User: What is the target, and where does the binder sit on it?

Model: The target is a FIST domain-containing protein from Novosphingobium, possibly just one domain of it. The binder, a nanobody, sits across a set of strands and their neighbouring loops. All structures and changes in binding here are computed, not measured.

User: These are the sequences, each numbered sequentially rather than by an antibody scheme.

Target: MMADTAQGKIIDAFKALFEADSDLSGIGIITDRSPDEAIADEEIPCIVISTEAWGFQNDFSQGQTRHELLINFEYIESSANVGIIGRKAQEVIAYMLAAIGSDPTLGGRLEDFDERDVAPPMDNGKSIGGSSLQGLCTFYTPRRDHFTIVGVGGATF

Starting binder: QVQLQESGGGLVAAGGSLRLSCAASGNIYDFRNMGWYRQAPGKERELVASITSFGRTAYADSVKGRFTISRDNAKNTVYLAMASLKPEDTAVYYCAASRRWIGFFYRYNPDAMQYWGQGTQVTVSS

The predicted pose of the binder on its target:
Amino acid sequence: MMADTAQGKIIDAFKALFEADSDLSGIGIITDRSPDEAIADEEIPCIVISTEAWGFQNDFSQGQTRHELLINFEYIESSANVGIIGRKAQEVIAYMLAAIGSDPTLGGRLEDFDERDVAPPMDNGKSIGGSSLQGLCTFYTPRRDHFTIVGVGGATF
Amino acid sequence: QVQLQESGGGLVAAGGSLRLSCAASGNIYDFRNMGWYRQAPGKERELVASITSFGRTAYADSVKGRFTISRDNAKNTVYLAMASLKPEDTAVYYCAASRRWIGFFYRYNPDAMQYWGQGTQVTVSS
């Protein structure tokens, strides 16, 4: 991952949030995996954080850009739990939402986080299963500076 | 009523190129996931390429770097540009779509797709 972009800082903040959460203990957080790259057995269980879409809109009156970043959190679990994967996946989705709820602005980086969709629990017919959460992050940067987040109260990140 | 119709298949020499098209009836923005799958005789249907409504793509390892999926919302059409074709690419190619976002597992599991075209034959001669 390219370090220090505003988007990277948001992804890293979600990683830190989940890694600190006791209910997500034991679940590895992966932030730099392309959708074409395999997840190794020793990396499971994990949550893969990735960007689905990114848009922005310039505000000339404030010298700022408002960003909307659609993020996927994809929980992957081993087939050893296949008989209960649906309930476990629902539980992990709930824990992720609770963790986000404990700091929904990521320390003032975001204006808002808006949970948008949950993919139903599925398996791949082989060795893994899981479920996914998608949400929208709204945040600001200075115009033409996508490395700095302008946060709540004028703090910068 | 969703209908998917493939076109552009045929016979091509190894090393050649083809472009498959899939015309969708209905509003293409309603399809959160679209993709191309293929099935060779005696084999299971497998993912070739997928694209989300926001344009995020994924490819099977066997076609990566040779095939490109794209989406033209103005024409309600998804395409598969196939280059450097090999005899092992010979199969019936199917267009598929889903209105639901299916997340990580859409790239592996054709059962997650709701709608299917009738298929178009691609034959690559050596």

The best design so far serves as the template for each new one. In what direction, if any, would R56G move binding?

Model: Downward, by prediction. The binder's Arg56, in CDR2, forms a salt bridge with the target's Glu52, hydrogen-bonds to Ser50 and the Thr51 backbone, and lies against Pro35. Glycine has no side chain to do any of this, which probably explains why no reliable pose emerges.

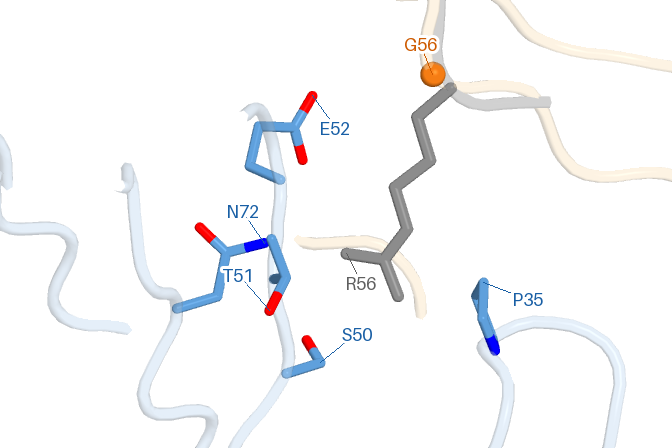
R56G near the target's Ser50, Thr51 and Glu52, with the old side chain gray, the new one orange and target residues blue. Dashes in these pictures mark polar contacts in a single prediction; the text counts only contacts that most of the models share.

User: Is binding preserved, improved or reduced following F105G+R107Y?

Model: Greatly reduced, the prediction says. In CDR3, Phe105 only grazes the target's Met122 and Asn124, and Arg107 its Pro35. Such light contacts don't explain why the variant has no dependable pose, and neither substitution can be singled out.

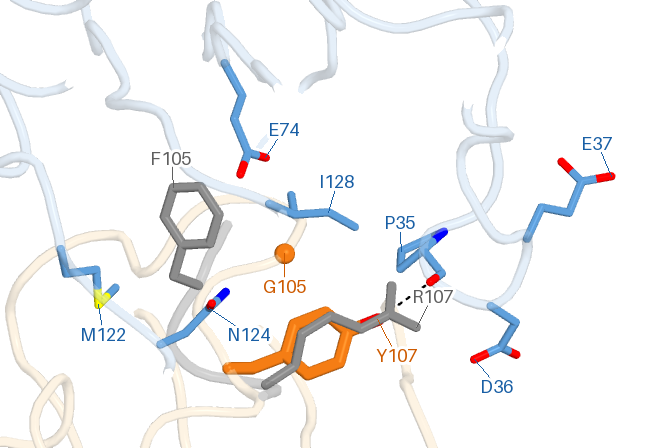
F105G+R107Y with the target's Pro35, Met122 and Asn124.

User: Following F105W, how does the binder compare with the template?

Model: It is predicted to bind better, and becomes the template. Where phenylalanine brushed the target's loop, tryptophan rests against Met122, Asp123, Asn124, Gly129 and Gly130. Glycines leave backbone exposed, and the broader ring plausibly covers it better. The binder's Trp101 also reaches the target's Val118, and its Asn109 hydrogen-bonds to the target's Asp123 backbone.

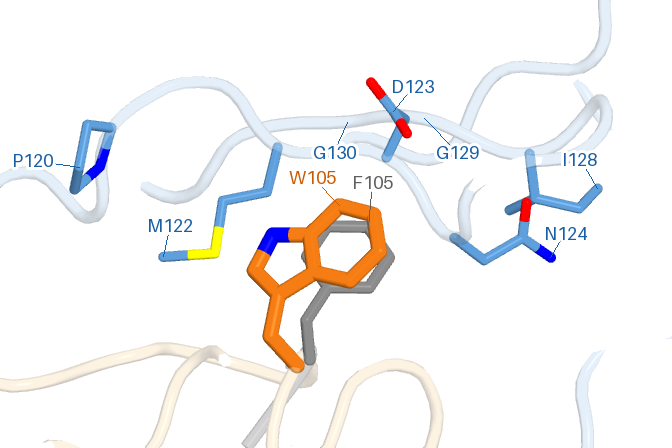
F105W beside the target's Met122, Asp123, Asn124, Gly129 and Gly130.

User: Could T52S+W105Y+Y106F+R107V weaken the interaction?

Model: Unlikely; it is predicted to strengthen it, and all four substitutions enter the template. The pose shifts. Position 106, whose tyrosine only skimmed the target's Pro35, now puts phenylalanine on the patch Trp105 had covered. Tyr105 settles instead against the target's Ile39, Val48, Glu74 and Ile76, a largely hydrophobic surface suited to a ring.

There are losses. The binder's Ser52 keeps threonine's hydrogen bond to the target's Glu52 but not its packing, Val107 gives up arginine's bond to the target's Pro35 backbone, and the binder's Tyr59 loses its bond to the target's Asp36. Covering two patches with rings may outweigh these, though no substitution is isolated.

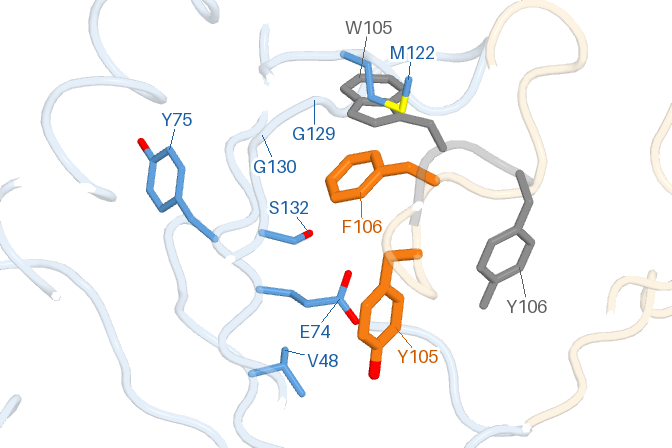
W105Y and Y106F near the target's Val48, Glu74, Met122 and Gly130, with the old binder laid onto the new pose.

User: Predict the direction in which G103S+Y105W shifts affinity.

Model: Downward; predicted affinity drops sharply. The binder's Gly103 lies lightly against the target's Glu74, Ala119 and Ser132, and serine adds hydrogen bonds to Glu74 and Ser132. Trp105 leaves the target's Val48, spreads toward Arg33, Ser34 and Pro35, and also bonds to Glu74. However, the binder's Phe104 loses its backbone hydrogen bond to Glu74, and Trp101 slips off the target's Val118. The new bonds may come at the cost of how CDR3 is seated.

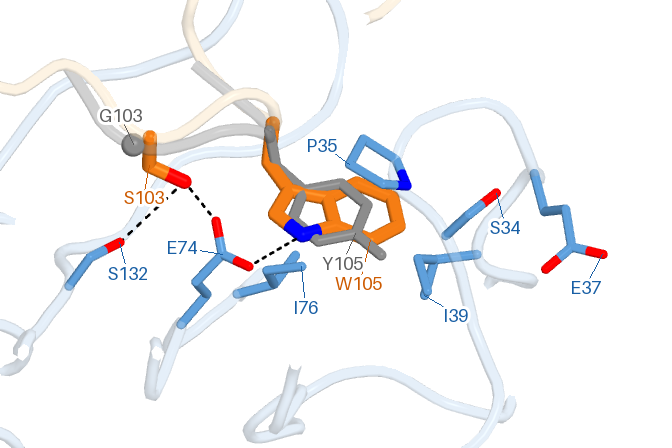
G103S+Y105W among the target's Pro35, Ile39, Glu74, Ile76 and Ser132.

User: Does G103E strengthen the binder's hold?

Model: No, predicted binding gets much weaker, with no credible pose. Glutamate would bring bulk and negative charge beside the target's Glu74. Since serine also appears in a poor design, the issue may be room or backbone shape as much as charge.

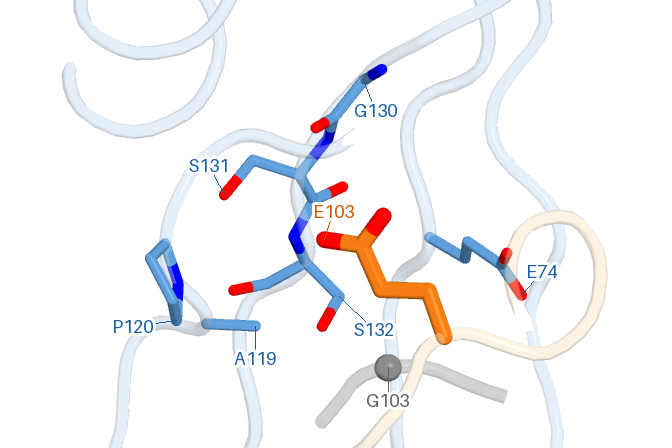
G103E near the target's Glu74, Ala119 and Ser132.

User: Which way, if any, would F54L+R56I move binding?

Model: Steeply downward, by prediction. In CDR2, Phe54 covers the target's Glu52, Ala53 and Leu70, while leucine misses Leu70. Isoleucine cannot make Arg56's salt bridge to Glu52 or its hydrogen bond to Ser50. The binder's Ser52 also loses its bond to Glu52, and framework Lys64 lets go of the target's Asp36. Leaving Glu52 without these polar partners is a likely cost.

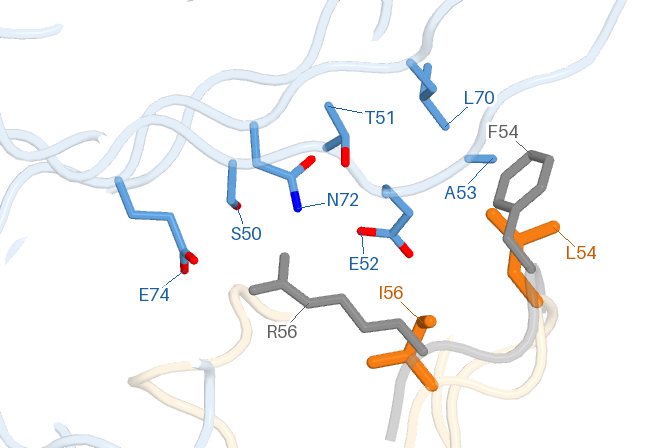
F54L+R56I with the target's Ser50, Glu52, Ala53 and Leu70.

User: After F54L+Y108P, is binding preserved, improved or reduced?

Model: Reduced, in the prediction. Leu54 only skims the target's Glu52, Ala53 and Leu70, where phenylalanine sat snugly. CDR3 position 108 grazes the target's Asn124 as either tyrosine or proline. Small gains by Tyr105 and Phe106, at the target's Glu74 and Ser131, do not compensate. The missing ring at 54 is the visible loss, though proline may contribute.

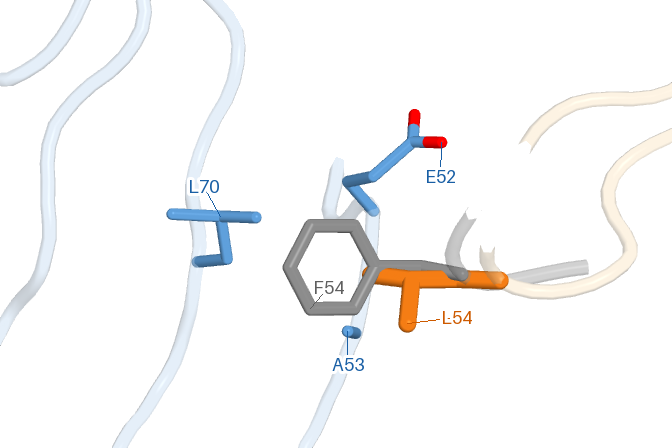
F54L beside the target's Glu52, Ala53 and Leu70.

User: How does G103Y+F106P compare with the template?

Model: It is expected to bind far worse, and no trustworthy pose appears. Tyrosine puts a large ring where glycine sat close to the target's strands, while proline removes the ring covering the target's Met122 and Gly130 and restricts the backbone. Either could be enough.

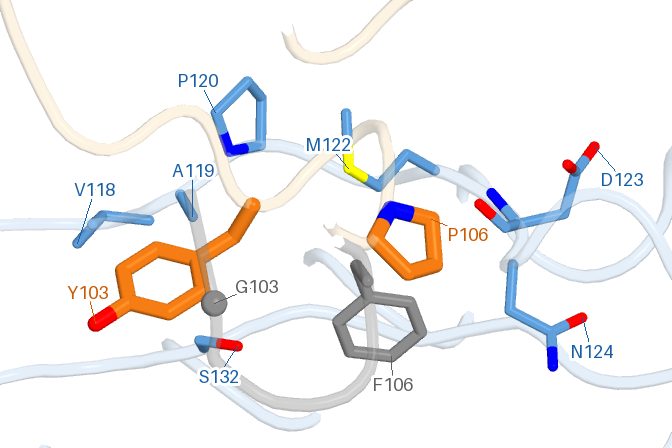
G103Y+F106P laid onto the earlier design's pose, near the target's Ala119, Met122, Asn124 and Ser132.

User: Could S52T+D111N weaken the interaction?

Model: Unlikely; the modelled interaction is stronger, and this becomes the template. The binder's Thr52 keeps the hydrogen bond to the target's Glu52 and regains packing against it, presumably through its methyl group. CDR3 position 111 has no lasting target contact as either residue. Removing its negative charge might suit this acidic target, but the credit cannot be divided.

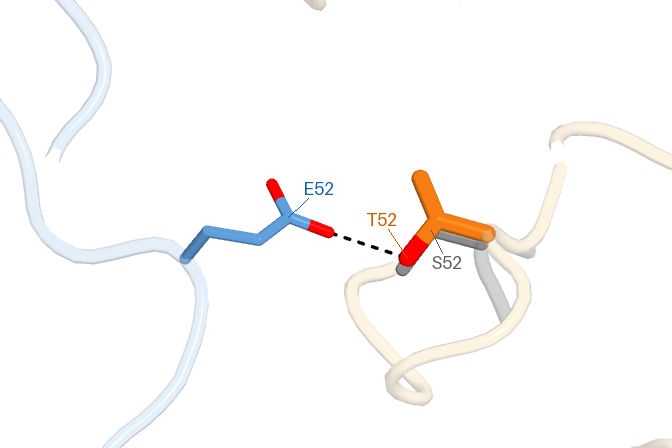
S52T next to the target's Glu52.

User: Predict how F54W+F104K+Y108F+N109F shifts affinity.

Model: Downward; computed affinity falls a long way, and the pose is unresolved. In the template, Asn109 hydrogen-bonds to the side chain and backbone of the target's Asp123, which a phenyl ring cannot do. Lysine replaces the Phe104 ring that lies on the target's Pro35, tryptophan enlarges the well-seated Phe54, and position 108 loses a hydroxyl. Their separate effects are unknown.

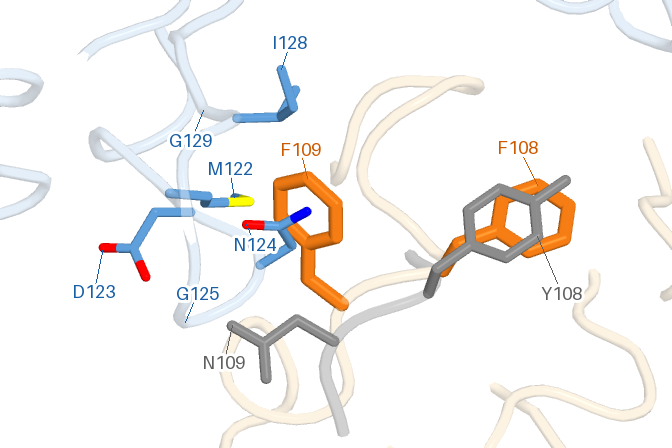
Y108F and N109F near the target's Asp123, Asn124 and Gly125.

User: Does W101Y+F104W strengthen the hold?

Model: No, binding is predicted to get much weaker. The binder's Trp101 spans the target's Asn72, Asp117, Ala119, Ser132, Leu133 and Gln134. Tyrosine hydrogen-bonds to Asn72 but no longer packs against it or Leu133. Trp104 keeps phenylalanine's contacts and adds a bond to the target's Pro35 backbone. Reduced coverage at 101 is a plausible cause, though it is not isolated.

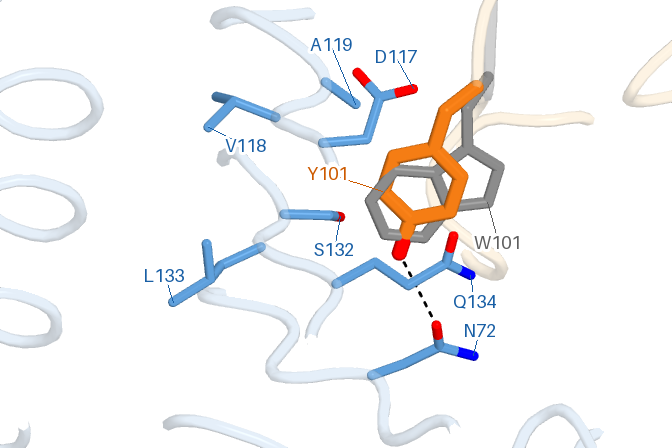
W101Y among the target's Asn72, Asp117, Ala119, Leu133 and Gln134.

User: In what direction, if any, would G103K move binding?

Model: Far downward, by prediction, with no convincing pose. Lysine might seem a match for the target's Glu74, yet both charges fare badly here. That suggests CDR3 needs glycine's small size or backbone freedom at this spot.

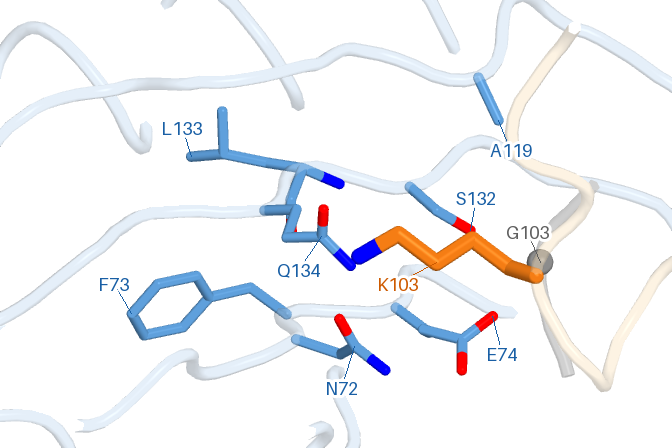
G103K laid onto the earlier design's pose, near the target's Glu74, Ala119 and Ser132.

User: Is binding preserved, improved or reduced following I28T+T52S+F106D+N109D?

Model: Predicted binding is heavily reduced, and the pose is uncertain. Aspartates replace the Phe106 ring and the Asn109 hydrogen-bond donor, putting negative charges near the target's Asp123, which probably repels them. CDR1's Ile28 has no stable target contact, and Ser52 featured in an earlier template, so those substitutions are weaker suspects.

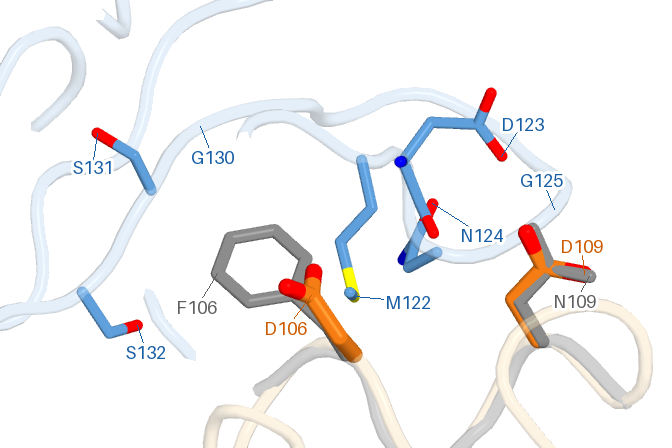
F106D and N109D laid onto the earlier design's pose, near the target's Met122, Asp123 and Asn124.

User: Following D30R+R99H+Y105F+F106S, how does the binder compare with the template?

Model: It is predicted to bind much worse, without a well-defined pose. Asp30 in CDR1 and Arg99 in CDR3 make no persistent target contact, and Phe105 keeps a ring for the target's Ile39 and Ile76. Serine at 106, though, is too small to cover the target's Met122 and Gly130. That is the likeliest cost, but the others may matter.

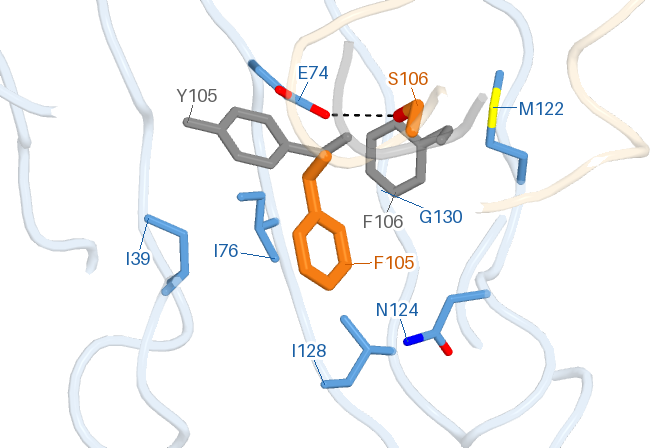
Y105F and F106S with the target's Ile39, Ile76, Met122 and Gly130.

User: Which design is best overall?

Model: The template produced by S52T+D111N, which differs from the start by F105Y+Y106F+R107V+D111N. It is predicted to bind far better than the starting nanobody, with moderate confidence in the modelled interface.

Final binder: QVQLQESGGGLVAAGGSLRLSCAASGNIYDFRNMGWYRQAPGKERELVASITSFGRTAYADSVKGRFTISRDNAKNTVYLAMASLKPEDTAVYYCAASRRWIGFYFVYNPNAMQYWGQGTQVTVSS

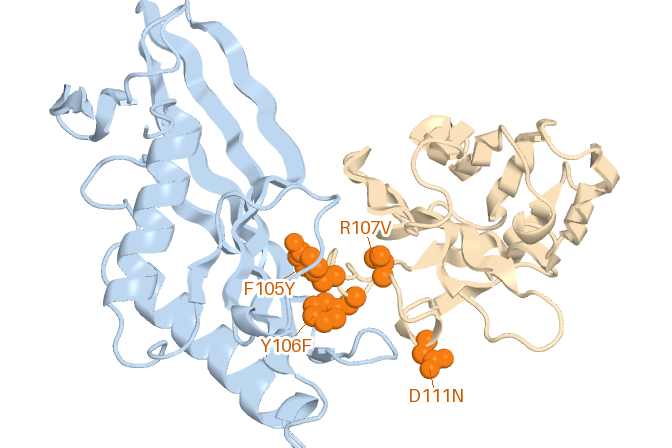
The whole final complex, with the target pale blue, the binder pale orange and the side chains that differ from the start as orange spheres.

User: What does this target want from a binder?

Model: The predictions favor aromatic coverage by CDR3: Trp101 across the target's strands around Ala119 and Leu133, Phe104 on Pro35, Tyr105 on Ile39, Val48 and Ile76, and Phe106 on Met122, Gly129 and Gly130. They favor glycine at binder position 103, and Asn109 as a hydrogen-bond donor to the target's Asp123.

In CDR2, they favor Thr52 and Arg56 as polar partners for the target's Glu52, with the Phe54 ring reaching its Leu70. The binder's Arg32 and Lys64 add salt bridges to the target's Asp117 and Asp36, though neither is varied.

They disfavor a side chain at 103 and the loss of Arg56. With less certainty, because those substitutions come in groups, they also disfavor smaller residues at 54 or 101, non-aromatic ones at 106, and negative charge near the target's Asp123. Extra hydrogen bonds do not rescue the designs that give up established packing.